# Designing a Minibinder for Proteasome Assembly Chaperone 3

The target is proteasome assembly chaperone 3 from Nitrososphaerota, possibly a single domain of the full protein.

Target sequence: MTDKLVDEILSLNDELFHLSILKYTNGYLVSVSEGKEPTLGSISLSLKQSNLVNTTIITPSLFSPMVPQLVSELASESSNGIGISSVYLTKDLKPDTVISIIETIKSHLKKL

The starting design is a 74-residue minibinder: GYTEEEMVEIAKEQRKEFKKENGREPTLEEMIEIISELLEYLEEPPKTEEEAGRAVTRIIAKALMSGEVKLKKN

The predicted pose of the binder on its target:
Amino acid sequence: MTDKLVDEILSLNDELFHLSILKYTNGYLVSVSEGKEPTLGSISLSLKQSNLVNTTIITPSLFSPMVPQLVSELASESSNGIGISSVYLTKDLKPDTVISIIETIKSHLKKL
Amino acid sequence: GYTEEEMVEIAKEQRKEFKKENGREPTLEEMIEIISELLEYLEEPPKTEEEAGRAVTRIIAKALMSGEVKLKKN
């Protein structure tokens, strides 16, 4: 069985990111890493049920938890279930880079 | 003041009005400008430029995630 649905390098605003997405029967695991290599970073968890309930668990990070939270929420909403994100960054991202990452992930999740 | 969730709905309406007036989707930069001018109406307005930038980004991201907003690609 395939362990990953997406495994690619993104080039966004002259920066490289590694993106991976794993599909589970009840959710997605989404990993975004600055650079070419998959690296664990800040982790968030979101849960969607009939009455929307989001739960975020954030590991220590030097940067805003916005990106891991958004990614886990997108994964949760797209699967109507559990969304888990790992986001490794060495700096805060510009808004357009964040939006590009979100749109790229959303595009992949729509195909699944 | 508005909650952030209400501001996401306002962002959807602002995109619709932009498209109606301009005949095209707004760019990201245009949406950032539009939403930035509305942050003062939040129940808890951001206190720093960094907080404002994150709020705008989060609002736009959530509007895009809903499937009801599209942006003009560069």

The site spans two helical stretches of the target. One carries Met66, Leu70, Glu73 and Leu74, and the other runs from Pro95 to Lys110. Loop residues Leu62 to Pro65 and Asp92 lie alongside. The binder approaches mainly with its third helix, assisted by its second.

All structures and outcomes here come from computational prediction, not measurement, and real binding may differ. Every mutation is in the binder, and each variant is built on the best design so far and compared with it.

## 1. L28E+R54Y+A61H+K62N

Binder Leu28 rests against target Asp96 and Ile99, and Arg54 against target Met66. Ala61 and Lys62 both meet target Leu70, with Lys62 also pairing with Glu73. Carrying these four mutations, the binder is predicted to fall far short of the starting design.

No reliable pose emerges. Placing glutamate near target Asp96 and crowding position 61 are plausible causes, but they cannot be separated.

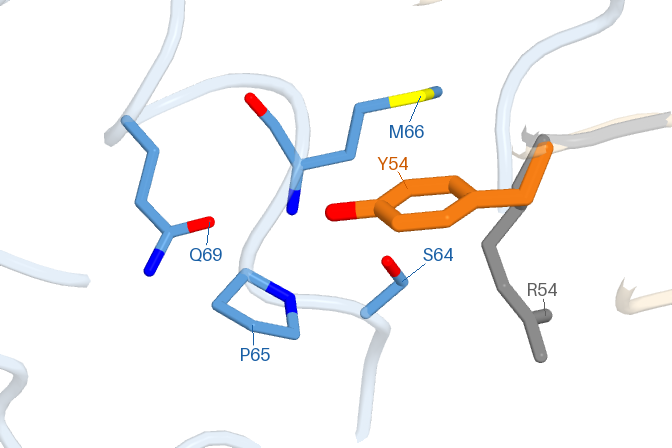
R54Y overlaid on the earlier pose near target Ser64, Pro65 and Met66, with the old side chain gray, the new one orange and target residues blue. Each close-up shows one of several predicted models, with close polar atoms joined by dashes; the text goes by what most predictions agree on, which may be fewer bonds.

## 2. R58F+I60L+L64R+M65K

In helix 3, Arg58 grazes target Met66 and Leu70, Ile60 meets Ile99, Leu64 meets Ile99 and Glu103, and Met65 covers Glu73, Leu74 and Ile102. With these mutations, the modelled grip is far weaker.

Again the pose is uncertain. Two new positive charges facing partly hydrophobic surface may be costly to bury.

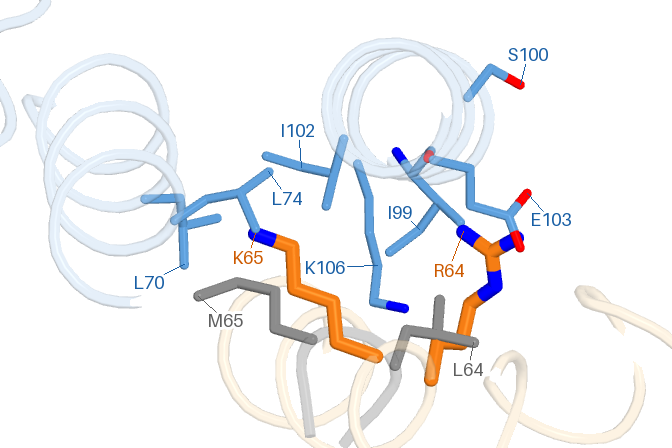
M65K and L64R overlaid on the earlier pose near target Leu74, Ile99, Ile102 and Glu103.

## 3. E50R

Binder Glu50, in helix 3, has no lasting contact with the target. Incorporating E50R is expected to reduce affinity sharply.

Arg50 forms a salt bridge with target Asp92, but the binder shifts and its Leu64 leaves target Glu103. In this setting, the new ion pair apparently does not make up for the altered fit.

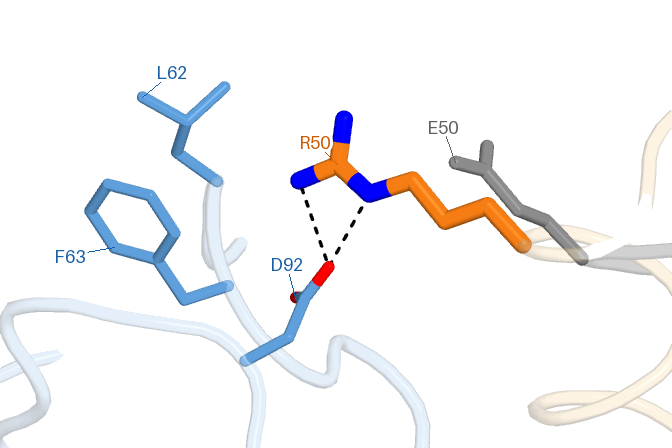
E50R with target Leu62, Phe63 and Asp92.

## 4. L28K+E50R+G67D

Binder Leu28, in helix 2, lies against target Asp96 and Ile99. Glu50 is free, and loop residue Gly67 brushes target Lys106. This variant shows a predicted gain in affinity and becomes the best design so far.

Lys28 keeps both contacts and hydrogen-bonds to target Ser100. Arg50 pairs with target Asp92, and Asp67 with Lys106 and Lys110. Binder Ile32 also settles against target Pro95, Asp96 and Ile99. Complementary charges probably help, and since E50R alone fares badly, its effect seems to depend on its companions.

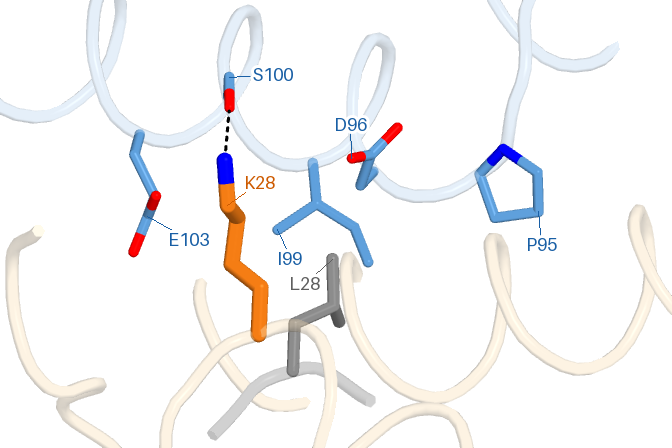
L28K with target Asp96, Ile99 and Ser100.

## 5. I60V+K62N+M65R

Binder Ile60 meets target Ile99, Lys62 meets Leu70 and Glu73, and Met65 spans Leu70, Glu73 and Leu74. The variant's computed binding is far worse.

Val60 keeps its contact, but Asn62 hardly reaches the target. Arg65 leaves the leucines for salt bridges with target Glu73 and Glu77, the pose moves, and the binder's loop loses target Lys106. Ion pairs seem a poor substitute for hydrophobic cover here.

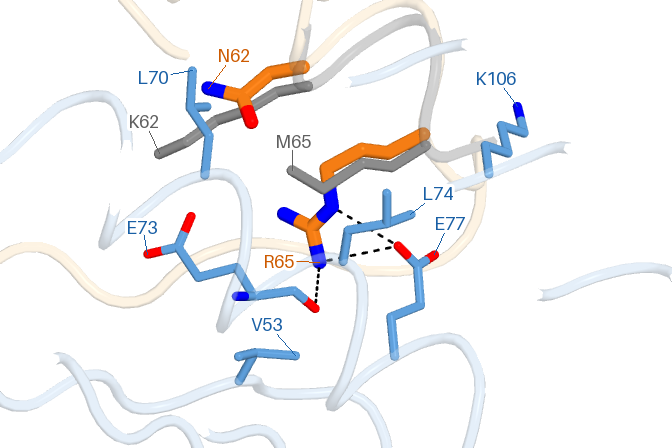
M65R and K62N with target Leu70, Glu73, Leu74 and Glu77.

## 6. T57L+R58T+I60P

Binder Thr57 nestles among target Met66, Pro95 and Val98, while Arg58 meets Met66 and Ile60 meets Ile99. Predicted affinity after these mutations stands far below that of the best design so far.

The model finds no dependable pose. Proline lacks the backbone NH that a helix needs, so I60P is a natural suspect, though leucine may also crowd position 57.

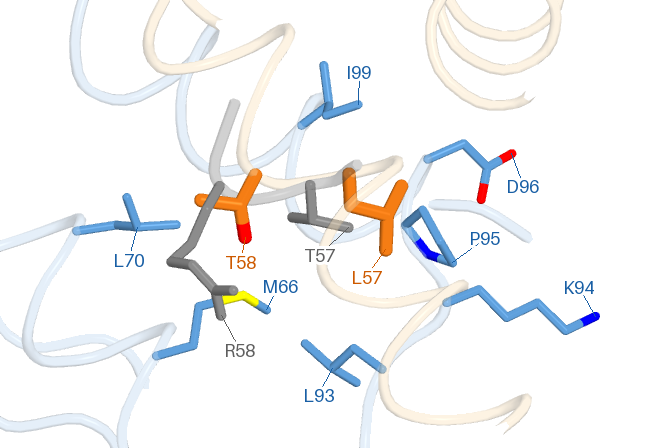
T57L and R58T overlaid on the earlier pose near target Met66, Leu70 and Pro95.

## 7. I32N+G53L+V69T

Binder Ile32 covers target Pro95, Asp96 and Ile99. Gly53 skims target Pro95, and loop residue Val69 skims Lys106. Carrying these mutations, the binder is predicted to underperform by a wide margin.

Asn32 and Thr69 make no lasting contact, and Leu53 still only skims the proline. Losing the isoleucine's nonpolar surface is the likeliest cost.

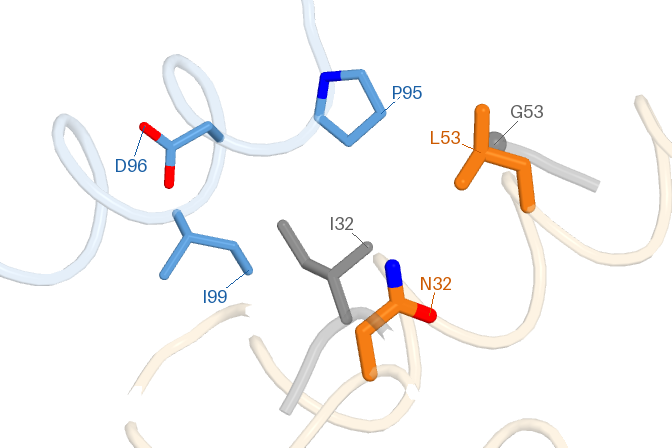
I32N and G53L with target Pro95, Asp96 and Ile99.

## 8. E29A+R54I+I60L+L71N

Binder Glu29 sits near the like-charged target Asp96. Arg54 lies along target Ser64 and Met66 and pairs with Asp92. Ile60 meets target Ile99, and Leu71 grazes Ile99 and Glu103. With these mutations, the modelled grip is weaker.

Ala29 and Asn71 make no lasting contact, Leu60 keeps its partner, and Ile54 keeps the packing without the salt bridge. Binder Ile32 and Met65 also lose contacts, which may outweigh any relief from charge repulsion.

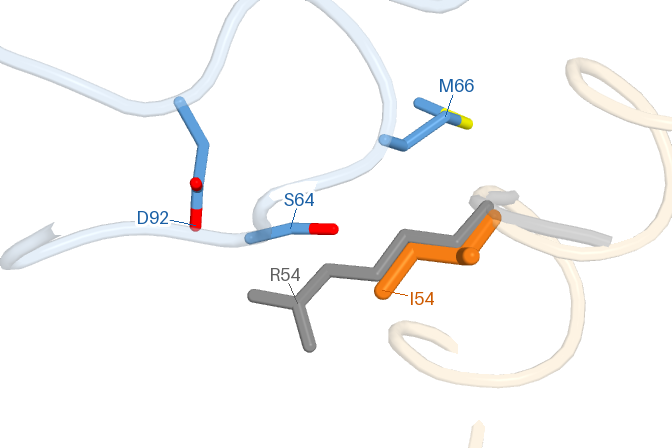
R54I with target Ser64, Met66 and Asp92.

## 9. R54F

Binder Arg54 contacts target Ser64 and Met66 and forms a salt bridge with Asp92. Incorporating R54F is expected to boost affinity, and the mutation is carried forward.

The ring lies against target Ser64, Pro65, Met66 and Asp92, while binder Arg50 gains a hydrogen bond to the backbone of target Leu62. A broad, flat side chain seems to suit this loop, with Arg50 still available to balance the aspartate.

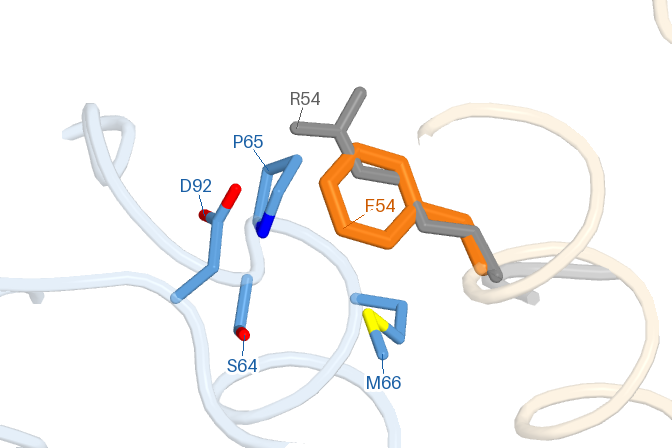
R54F with target Ser64, Pro65, Met66 and Asp92.

## 10. E25N+I35M+G53N+A61V

Binder Glu25 and Ile35 have no lasting target contacts. Gly53 skims target Pro95, and Ala61 meets Leu70. This variant shows a predicted gain in affinity, and all four mutations are kept.

Asn25 and Met35 stay clear of the target. Binder Asn53 and Val56 now press against target Pro95, and Val61 reaches Ile102 as well as Leu70. Fuller packing may explain the gain, but this comparison cannot credit any one mutation.

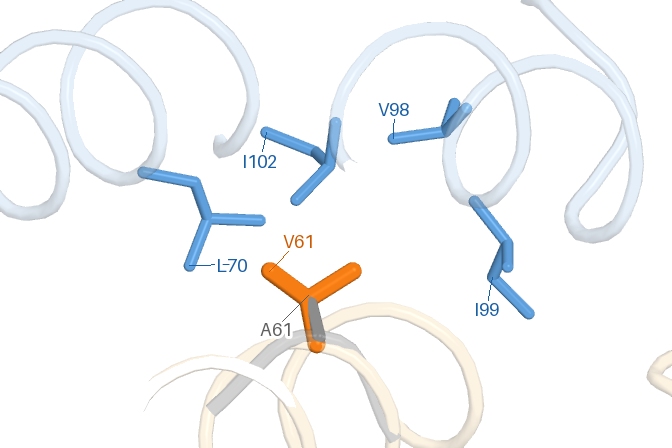
A61V with target Leu70 and Ile102.

## 11. R50A+K62S+M65Q

Binder Arg50 holds target Asp92 and the Leu62 backbone, Lys62 lies on Leu70, and Met65 spans Leu70, Glu73 and Leu74. The variant's computed binding is far worse.

Ala50 and Ser62 lose contact, and Gln65 retains only target Leu74. Stripping support from both ends of helix 3 probably accounts for the drop.

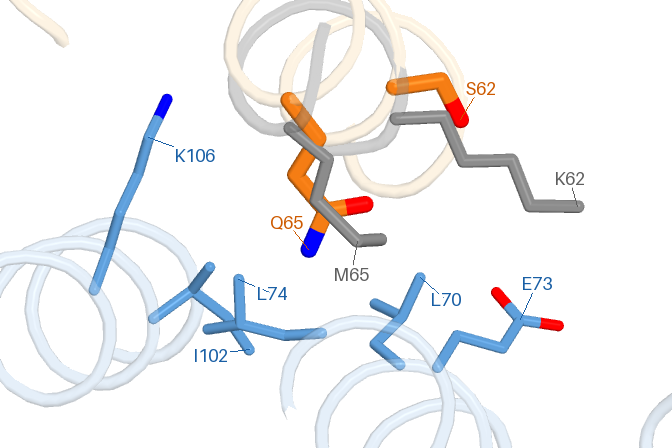
M65Q and K62S with target Leu70, Glu73 and Leu74.

## 12. L64Q

Binder Leu64, near the end of helix 3, hydrogen-bonds to target Lys106 through its backbone. Predicted affinity after L64Q stands below that of the best design so far.

Gln64 bonds to target Glu103 instead, while binder Met65 leaves target Leu70 and binder Asp67 loses its salt bridge. Leucine may help seat this end of the helix.

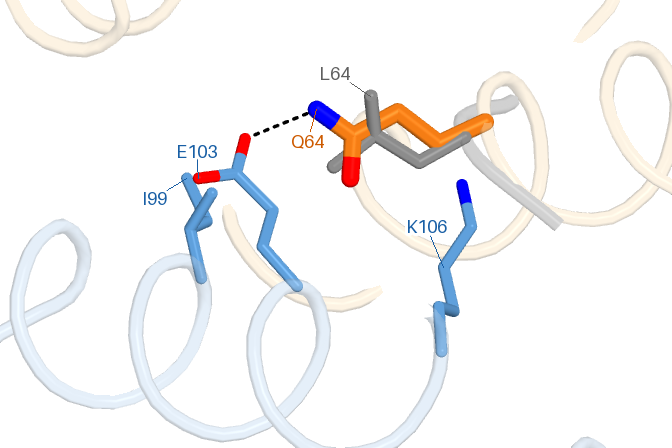
L64Q with target Ile99, Glu103 and Lys106.

## 13. D67G

Binder Asp67 forms a salt bridge with target Lys106. Carrying D67G, the binder is predicted to roughly match the best design so far, which stays in place.

Glycine only brushes the lysine. The ion pair seems to add little, perhaps because water competes for charges at the edge of an interface.

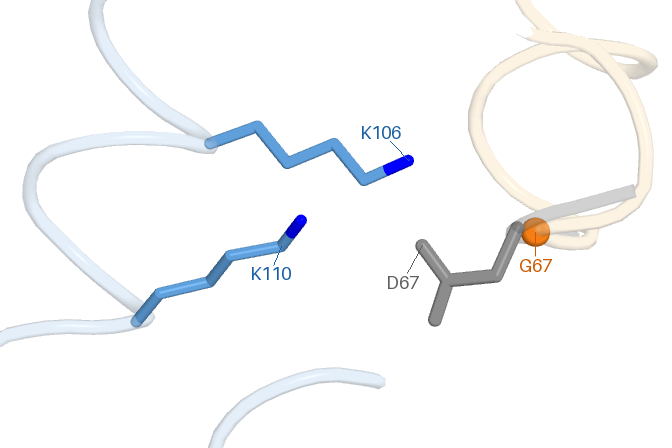
D67G with target Lys106 and Lys110.

## 14. R50E

Binder Arg50 engages target Asp92 and the backbone of Leu62. With R50E, the modelled grip is weaker.

Glutamate loses both interactions and puts a negative charge near the aspartate. Binder Phe54 and Arg58 also lose contacts. Arginine, unfavorable alone in the starting design, appears useful in these altered surroundings.

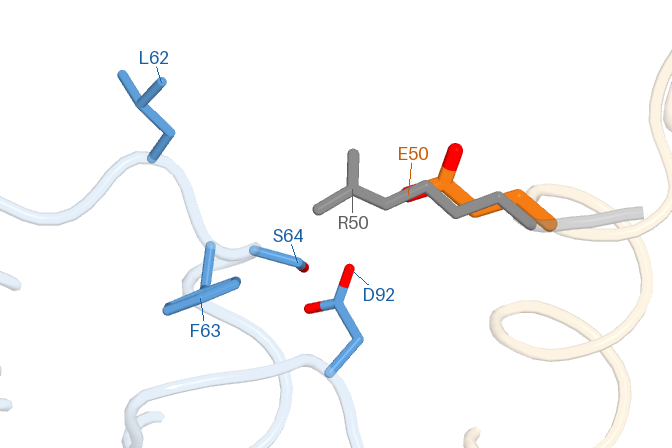
R50E with target Leu62 and Asp92.

## 15. K28L+F54R+V61A

Binder Lys28 lies against target Asp96 and Ile99, Phe54 against Ser64, Pro65, Met66 and Asp92, and Val61 against Leu70 and Ile102. Restoring these three starting residues is expected to reduce affinity sharply.

Leu28 keeps its contacts but offers no countercharge to target Asp96. Arg54 regains its salt bridge and bonds to the target Leu62 backbone, while Ala61 loses target Ile102. The contacts hardly explain so large a drop, though variant 9 suggests that losing the ring contributes.

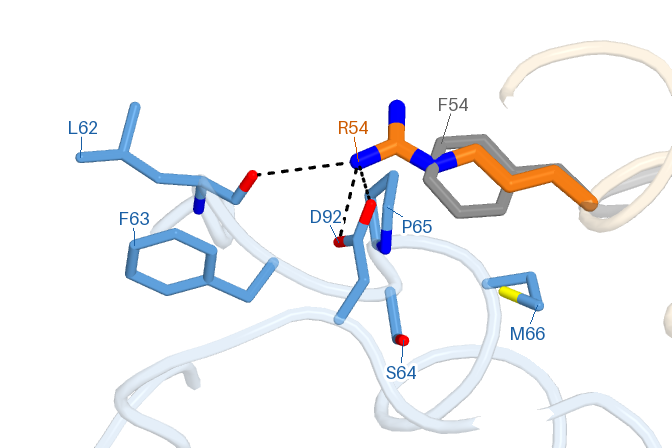
F54R with target Leu62, Pro65, Met66 and Asp92.

## 16. V61A

Binder Val61 touches target Leu70 and Ile102. This variant shows essentially no change in predicted affinity, and valine is retained.

Alanine keeps only target Leu70, and binder Ser66 gains a backbone hydrogen bond to target Lys106. Either small residue seems to fit, so variants 10 and 15 probably owe their outcomes mainly to their other mutations.

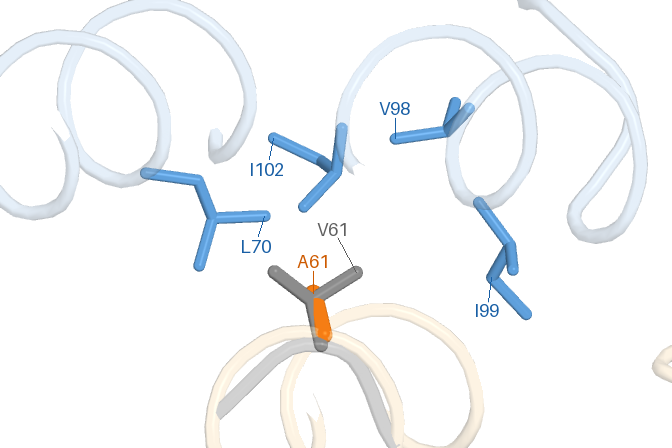
V61A with target Leu70 and Ile102.

## 17. V61Y

Binder Val61 occupies the space beside target Leu70 and Ile102. With tyrosine there, computed binding is far worse.

Tyr61 keeps both contacts and hydrogen-bonds to the backbone of target Leu70 and Leu74. However, binder Arg58 loses target Met66, and binder Lys62 and Met65 lose target Leu70. The bulky ring probably props its neighbors away from the surface.

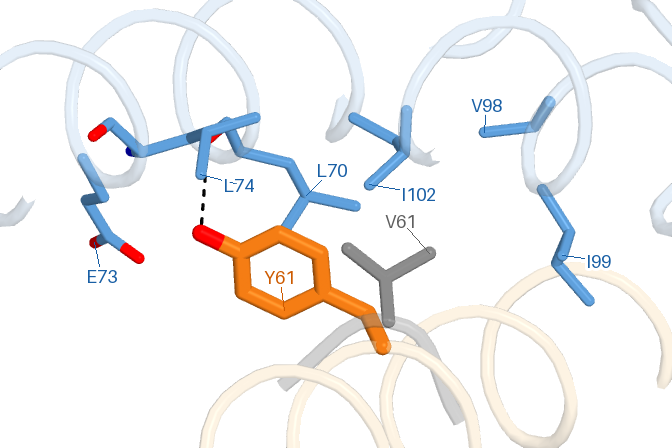
V61Y with target Leu70, Leu74 and Ile102.

## What the target wants from a binder

The best design overall is variant 10, carrying E25N+L28K+I35M+E50R+G53N+R54F+A61V+G67D. It has a confidently modelled interface and is predicted to bind far better than the starting design.

Final sequence: GYTEEEMVEIAKEQRKEFKKENGRNPTKEEMIEIMSELLEYLEEPPKTEREANFAVTRIIVKALMSDEVKLKKN

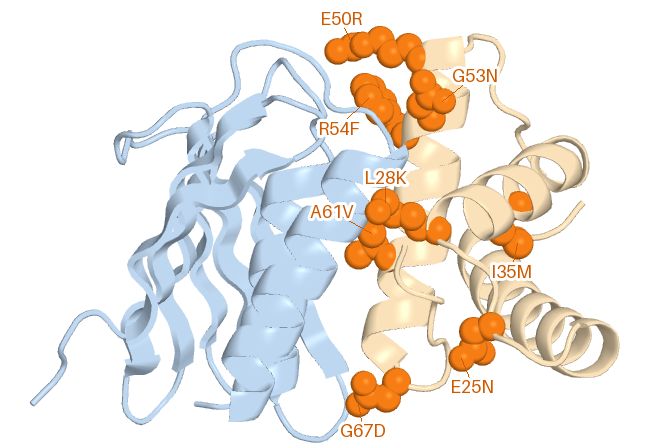
The final complex, with the target pale blue, the binder pale orange and side chains that differ from the start as orange spheres.

The predictions favor a binder that covers the target's hydrophobic surface without crowding it. Single mutations support phenylalanine over arginine at binder position 54, against target Ser64 to Met66, and leucine over glutamine at 64. Position 61, facing target Leu70 and Ile102, suits a small residue such as alanine or valine. Combined mutations suggest keeping binder Ile32 and Ile60 against target Ile99, Thr57 against Met66 and Val98, and Lys62 and Met65 over Leu70.

Around this core, the favored design sets binder Lys28 beside target Asp96 and binder Arg50 beside target Asp92, although the arginine helps only in a suitable background. The salt bridge from binder Asp67 appears dispensable.

The predictions argue against a bulky ring at binder position 61, polar replacements at 32, 64 and 65, and probably proline within helix 3. Above all, they disfavor a new hydrogen bond or salt bridge that comes at the expense of neighboring packing.